# Minibinder edits against a HEAT repeat protein from Emergencia timonensis

A phenylalanine on one of the target's helices sits in the middle of this site, surrounded by aliphatic side chains and a charged rim. The target is a HEAT repeat domain-containing protein from Emergencia timonensis, possibly a single domain of it, and the binder is a three-helix, 67-residue minibinder.

Target sequence: MSLQRLKKLCRDDDYYVRYFAIQSFCDVFTRIHGQTAEAKQILITFLQKLIIEEEAGLVRLAIYKGLFLCGDSDASAKIVSLLVDAMKKNDNRFISPALNILCEMTDILPNDLRKQVEFYMGEI

Starting design: QSMSPRKMFYIYAAALYVFYVLDPEELIKYLSGEDDDDDDDDEDEEAEYAEAQRLYQAALAKAQQQQ

A model of the two together, with the target as the first chain:
């Protein structure tokens, strides 16, 4: 059994590999929402360890999404801040993945910001 | 930046296994335990794919049980 490989991929040298691994974790966790409060806390602890070491904004965004889904109320403010910053910098590598995350979190984004993001996607 | 389809499938299958098959005590041990430095080799793509299929089938069976 090679579940250790998945944990290693969350710390892979390639930022996109880290992003995909962490986002897959969070997506699957969301689908099995009946997990206990203990399981949610364990995942929070795991993600908090990752965020301390992570420098890539895209990967940090995925980690904050996971934290929000597990009930960390401060994570939503971080997500909005990261998206707004990426849009100001016109960072295309960051914008599309950030939009996908926000679609899953629909109630967090202020309406004006969401309209700006949707307009930008239309220009692409 | 592309990622191989087999690595993507492995990641998804492993994530399903962790959350559908492992019980809370196993999940705690997995997420909080020390990394095993016995590096599973960079197995060829066939071995990785076979392992991913085993993980996926186990998770699928468990998920059907929970519906």
């Amino acid at each position: 059994m090679s579940l250790q490989r998945l944990k290693k991929l969350c710390r892979d040298d390639d930022y996109y590999v880290r992003y995909f691994a962490i986002q897959s974790f969070c997506d699957v966790f969301t689908r099995i929402h009946g997990q206990t409060a203990e399981a949610k806390q364990i995942l929070i602890t795991f993600l908090q360890k990752l965020i301390i070491e992570e420098e890539a904004g895209l990967v940090r965004l995925a980690i904050y999404k996971g934290l929000f889904l597990c009930g960390d109320s401060d994570a939503s403010a971080k997500i909005v801040s990261l998206l707004v910053d990426a849009m100001k910098k016109n960072d295309n590598r960051f914008i599309s993945p950030a939009l996908n995350i926000l679609c899953e979190m629909t109630d967090i984004l202020p309406n004006d910001l969401r309209k700006q993001v949707e307009f930008y996607m239309g220009e692409i | 930046q592309s990622m191989s389809p087999r690595k993507m499938f492995y990641i998804y299958a492993a994530a399903l296994y962790v959350f559908y098959v492992l019980d809370p005590e196993e999940l705690i041990k997995y997420l909080s335990g020390e990394d095993d430095d016995d590096d599973d080799d960079d197995e060829d793509e066939e071995a990785e794919y076979a392992e991913a299929q085993r993980l996926y089938q186990a998770a699928l069976a468990k998920a059907q049980q929970q519906q």

All structures and outcomes here are computed, reflecting a model's assessment of the interface and not a measurement of binding. Each trial modifies the current lead, initially the starting design.

## Trial 1: M8L/I11M/F19S/L31M

Binder M8 and I11 meet target F20, while binder F19 and L31 flank the central phenylalanine, target F25. The variant is predicted to bind far worse and is dropped. It has no reliable placement, so the cause is uncertain, though serine plausibly gives up much of the nonpolar contact that F19 makes in this pose.

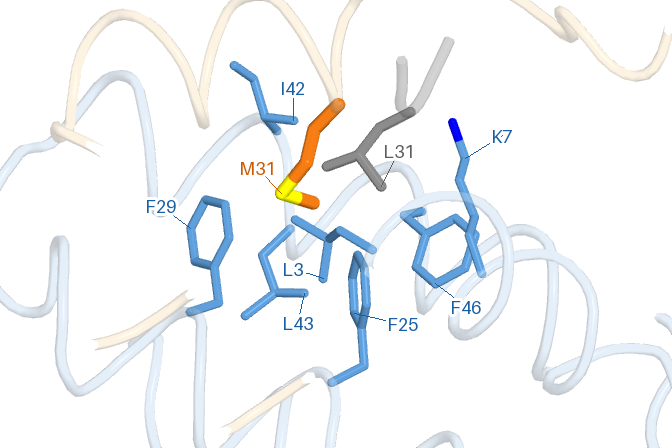
L31M near target F25, F29, I42 and F46, with the old side chain gray, the new one orange and target residues blue. Dashes in these pictures mark polar contacts in a single prediction; the text goes by what most predictions agree on, which may be fewer bonds.

## Trial 2: M3L/A15K

Binder M3 touches target Y16, V17 and F20, and binder A15 faces target F25 and V28. Predicted affinity falls sharply, and the starting design stays. The model cannot settle on a complex. Lysine may lack room in this arrangement, but its effect cannot be separated from that of M3L.

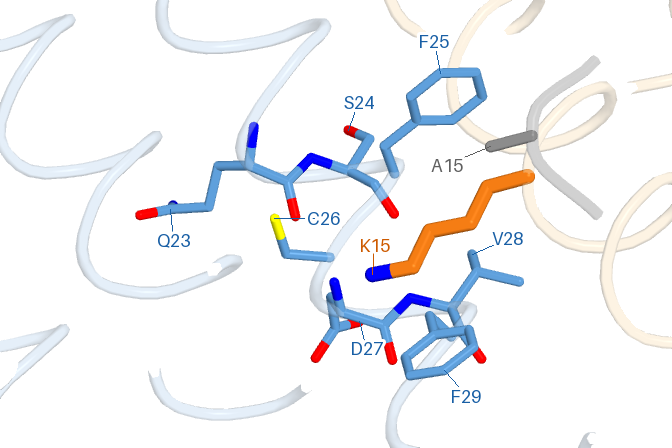
A15K, overlaid on the earlier pose, near target F25, D27 and V28.

## Trial 3: Y20F/L31V/D35Q/E51L

Binder Y20 meets target I32, and binder L31 lies against target F25, I42 and F46. Binder D35 pairs with target K7, while binder E51 grazes the target's N-terminus. This combination comes out behind in the prediction and is discarded. Its pose is uncertain, but a shorter hydrophobic side chain and a lost charge pair are both plausible costs.

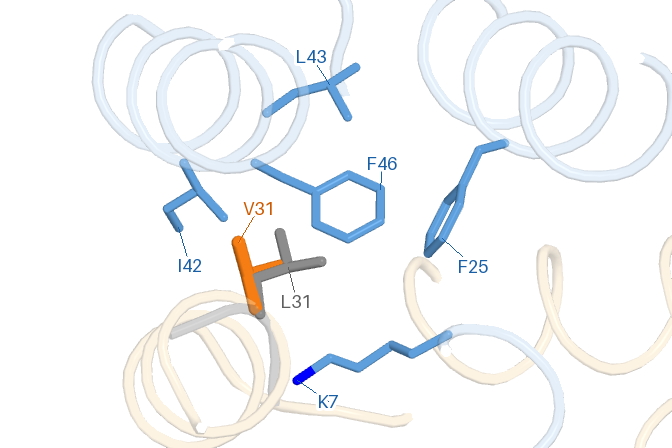
L31V beside target F25, I42, L43 and F46.

## Trial 4: A14Y/E51S

Binder A14 sits against target L6, and binder E51 lightly brushes target M1 and S2. Predicted affinity is much lower, so neither edit is kept. No dependable pose emerges; tyrosine may be too bulky where the binder helix approaches target L6.

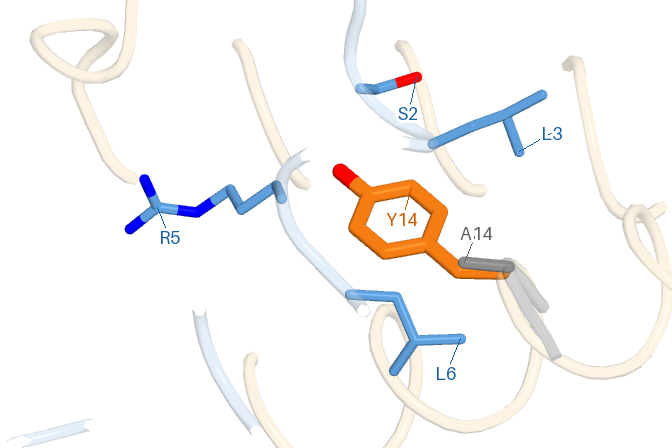
A14Y near target L3, R5 and L6.

## Trial 5: Y30L/E48I

Binder Y30 touches target L3 and K7 and hydrogen-bonds to the L3 backbone. Binder E48 forms a salt bridge with target R5. The variant is predicted to bind better and becomes the current lead.

Binder L30 contacts target L3, Q4 and K7, keeping a backbone hydrogen bond to K7, and binder I48 rests against target R5. The pose shifts: binder K7 gains a salt bridge with target D12, while binder M3 leaves target V17 and F20. This reseating may outweigh the lost polar bonds.

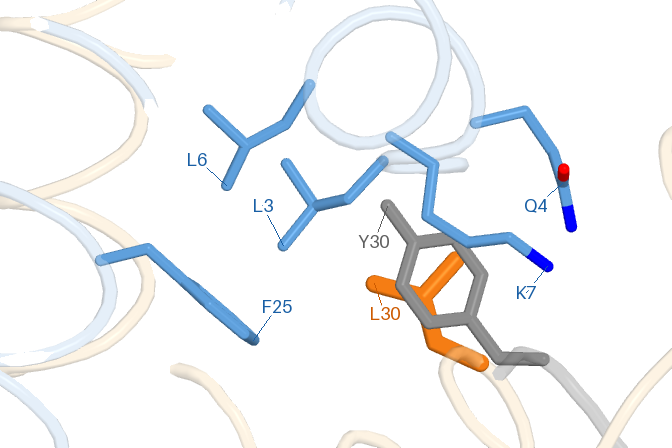
Y30L among target L3, Q4, K7 and F25.

## Trial 6: V18M/P24E

In the shifted pose, binder V18 touches target V28, and binder P24 has no stable partner. Predicted affinity rises, and both edits carry forward.

Binder M18 reaches target L3, L6, F25 and V28, and its backbone hydrogen-bonds to target H33. Binder E24 hydrogen-bonds to the side chain and backbone of target T36. The long, flexible methionine probably fills the nonpolar centre more fully, while glutamate secures its edge.

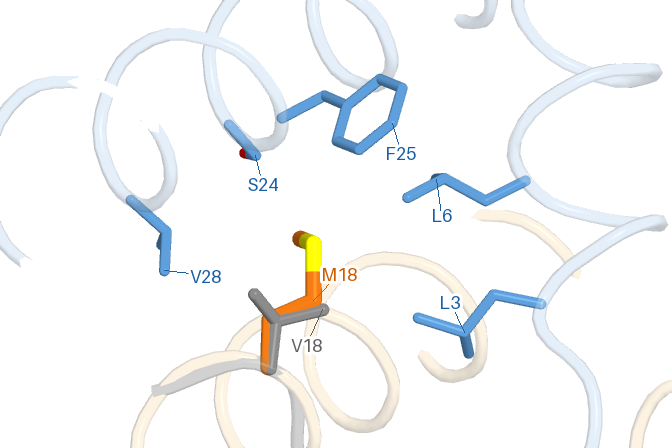
V18M among target L3, L6, F25 and V28.

## Trial 7: M8F/L22F/L30A/L55V

Binder M8 covers target F20. All three binder leucines touch target L3, with L30 also reaching target K7 and F25. In the prediction, the variant scores far below the current lead and is set aside.

Both phenylalanines add contacts, but binder A30 retains only target L3, and binder V55 only target M1. Shortening these leucines probably costs more than the rings supply.

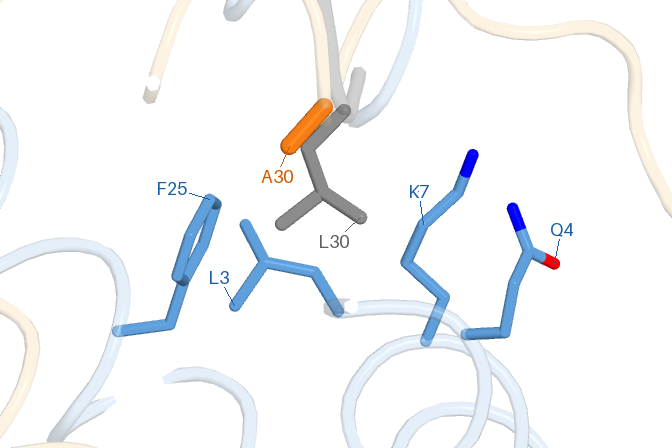
L30A near target L3, K7 and F25.

## Trial 8: K7P/L22H

Binder K7 lies along target L9 and V17 and pairs with target D12. Binder L22 touches target L3 and bonds through its backbone to target H33. Predicted affinity falls steeply, and the edits are dropped.

Binder P7 keeps only target V17, and the bond to target H33 disappears. Proline removes the salt bridge and may also distort the first helix.

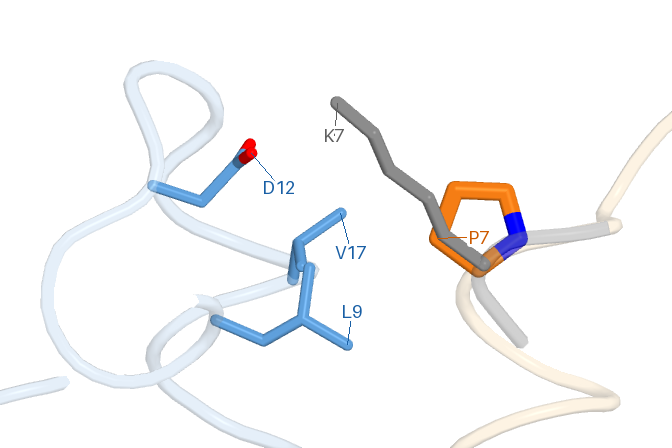
K7P beside target L9, D12 and V17.

## Trial 9: F19Q/D40E

Binder F19 now touches only target I32, and binder loop residue D40 has no lasting contact. Predicted affinity is essentially unchanged, so the current lead stays. Glutamine still meets target I32, suggesting that the ring is dispensable in this pose.

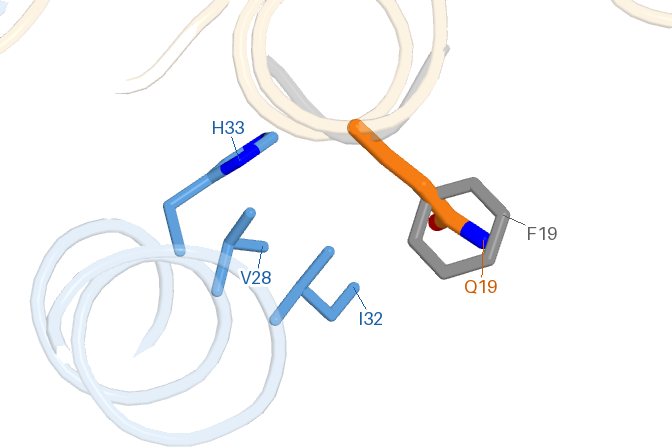
F19Q near target V28, I32 and H33.

## Trial 10: A15K/F19H/S32A/D38E

Binder A15 grazes target V28, binder F19 and S32 meet target I32 and I42 respectively, and binder D38 has no steady partner. The variant comes out ahead in the prediction and becomes the current lead.

Binder K15 touches target S24 and forms a salt bridge with target D27. Binder A32 stays on target I42, while H19 and E38 of the binder make no persistent contact. The new charge pair is the likeliest benefit, though it is not isolated. A15K also appears in trial 2, and the intervening pose shift may have given lysine room.

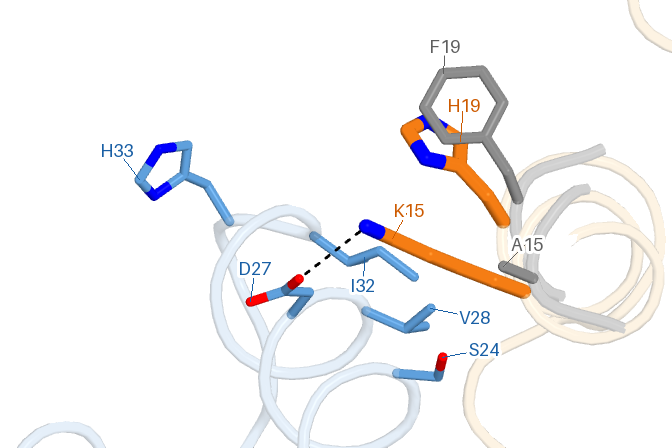
A15K/F19H near target S24, D27, V28 and I32.

## Trial 11: Y10I/M18H/E34Y/L55E

Binder Y10 lines target R5, L6 and L9, and binder M18 spans the centre around target F25. Binder E34 skims target Q4 and K7, and binder L55 covers target M1 and L3. The variant is predicted to bind much worse and is discarded. Its placement is unresolved, but polar replacements for M18 and L55 probably suit their nonpolar surroundings poorly.

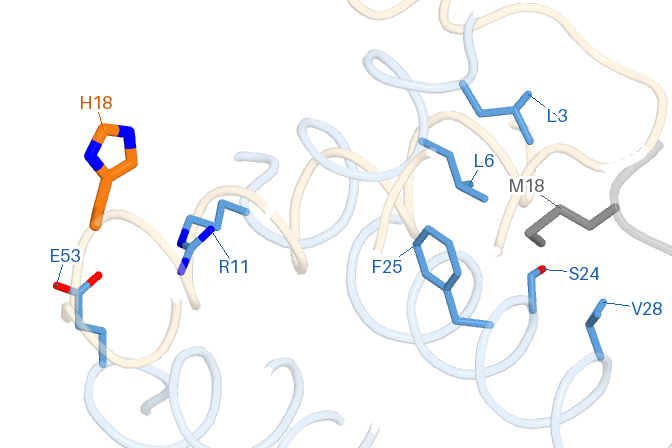
M18H, overlaid on the earlier pose, among target L3, L6, F25 and V28.

## Trial 12: K15L/I48R

Binder K15 pairs with target D27, and binder I48 leans on target R5. Predicted affinity is far lower, leaving the current lead in place. Binder L15 touches target S24 but loses the salt bridge, and binder R48 scarcely reaches target R5. Lost attraction and repulsion between the arginines may both contribute.

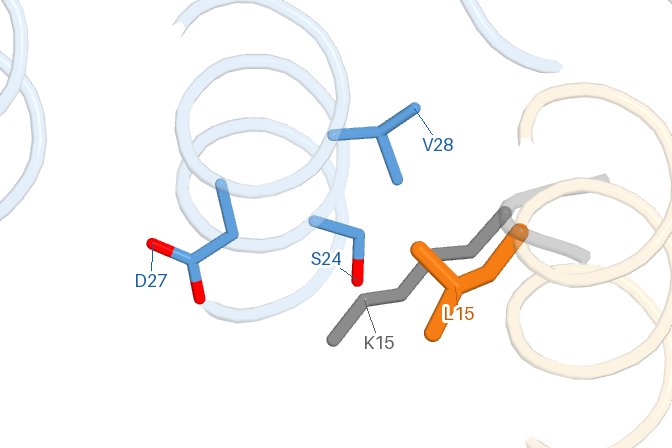
K15L beside target S24, D27 and V28.

## Trial 13: G33Q/I48E

The backbone of binder G33 hydrogen-bonds to target K7, while binder I48 contacts target R5. The pair scores below the current lead in the prediction and is not kept.

Binder Q33 adds a hydrogen bond to target Q4, but binder E48 touches target R5 without regaining its original salt bridge. Losses elsewhere, including binder L30 against target F25, may explain the decline.

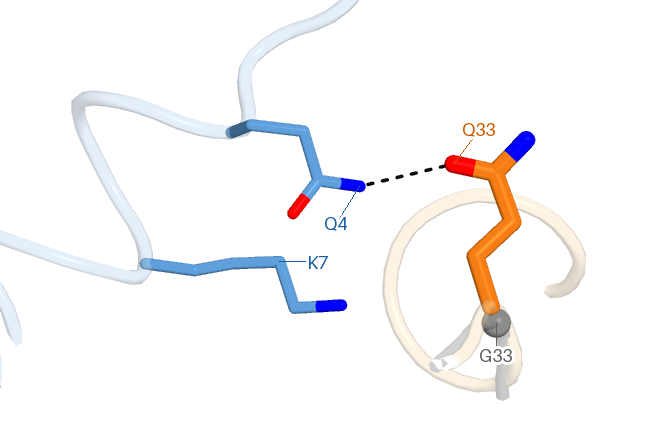
G33Q beside target Q4 and K7.

## Trial 14: A14I/E24Y/A32L/E51Y

Binder A14 and A32 touch target L6 and I42 respectively. Binder E24 bonds to target T36, and binder E51 now pairs with target R5. The variant comes out far behind in the prediction and is dropped. No trustworthy pose is available, but crowding at binder position 14 would echo trial 4, and both carboxylates are gone.

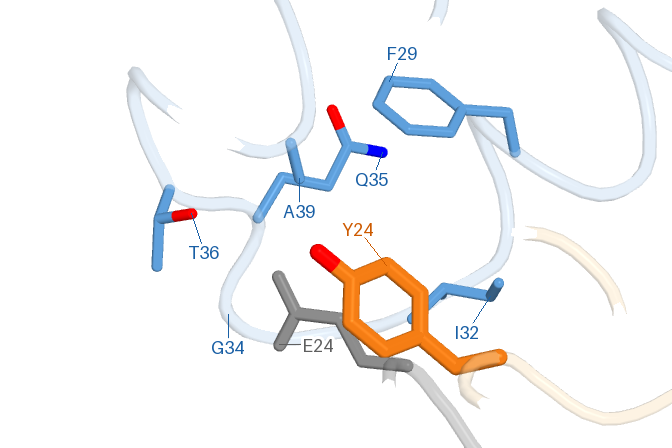
E24Y near target Q35, T36 and A39.

## Trial 15: Y10D/E24H/L30V/I48Y

Binder Y10 and E24 hydrogen-bond to target L6 and T36 respectively. Binder L30 meets target L3, K7 and F25, and binder I48 meets target R5. Predicted affinity falls a long way, and the current lead stands. The complex is too uncertain to assign a cause, although aspartate seems ill suited to the target leucines that binder Y10 covers.

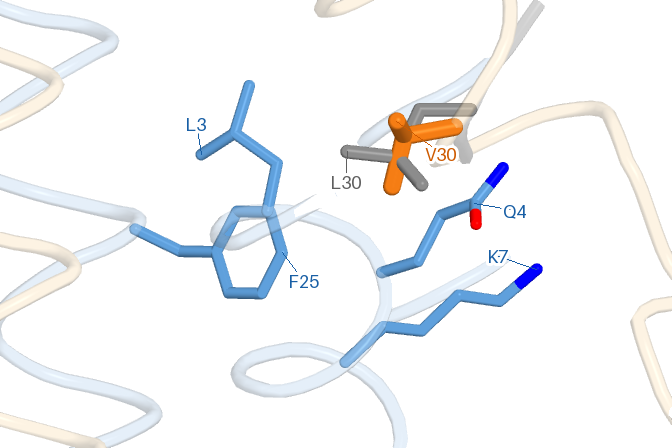
L30V near target L3, K7 and F25.

## Trial 16: Q1K/I11H/E24L/E51D

Binder I11 nestles among target L6, L9, F20 and A21. Binder Q1, E24 and E51 engage target Y15, T36 and R5 respectively. The design is predicted to bind far worse and is set aside. It cannot be placed reliably; burying histidine and removing the hydrogen bonds to target T36 are possible reasons.

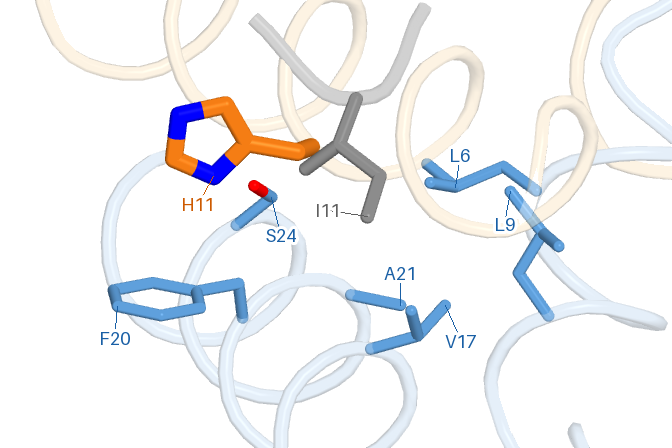
I11H, overlaid on the earlier pose, among target L6, L9, F20 and A21.

## Trial 17: K7H/I11L/E24T/I48D

Binder K7 pairs with target D12, and binder I11 fills the pocket beside target F20. Binder E24 and I48 meet target T36 and R5 respectively. Predicted affinity is much lower, and no edit is retained.

Binder H7 keeps only target V17, binder L11 keeps only target A21, and binder T24 touches target H33 in place of T36. Binder D48 gains a salt bridge with target R5, apparently too little to compensate.

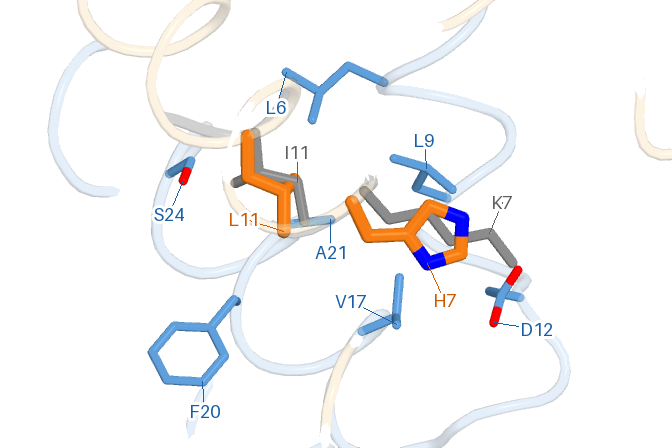
K7H/I11L near target L9, D12, V17, F20 and A21.

## Trial 18: A32D/A58Y

Binder A32 rests on target I42, and binder A58 only just reaches target M1. The prediction is about level, so the current lead is retained. Aspartate maintains the contact with target I42 and tyrosine settles against target M1, suggesting tolerant edge positions.

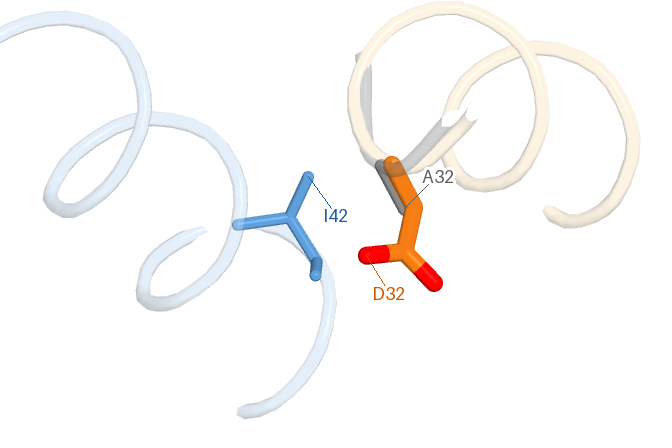
A32D beside target I42.

## The final design

The best design overall comes from trial 10 and carries A15K/V18M/F19H/P24E/Y30L/S32A/D38E/E48I. It is predicted to bind far better than the start, with a confidently modelled interface.

Final sequence: QSMSPRKMFYIYAAKLYMHYVLDEEELIKLLAGEDDDEDDDDEDEEAIYAEAQRLYQAALAKAQQQQ

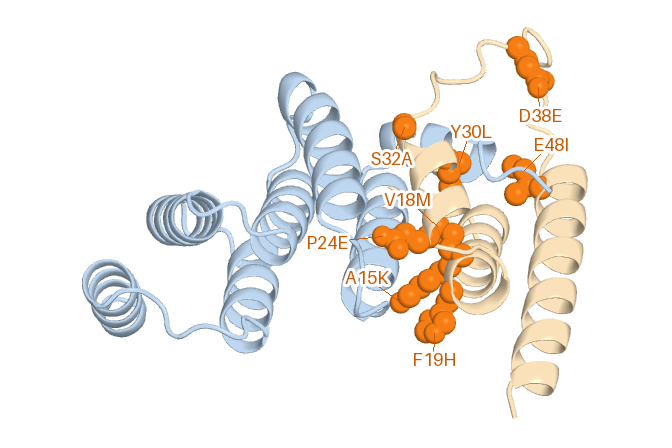
The final complex, with the target pale blue, the binder pale orange and side chains that differ from the start as orange spheres.

## What the target wants from a binder

The predictions favor nonpolar coverage of target L3, L6, F20 and F25. The binder supplies it with branched I11, small A14, flexible M18 and leucines at 30 and 31, while its Y10 combines packing with a hydrogen bond to the target backbone.

Around the rim, they favor complementary polar groups: binder K7 and K15 opposite target D12 and D27, binder E24 at target T36, and binder D35 beside target K7 and R11. Target R5 is served by nonpolar I48 and acidic E51 of the binder. Binder positions 19, 32, 40 and 58 appear tolerant.

Because every trial combines edits, these preferences are inferences. The predictions argue against bulk at binder position 14, shorter side chains at 30 and 31, polar residues at 11 and 18, and removal of the rim's salt bridges to target D12 and D27 or hydrogen bonds to target T36.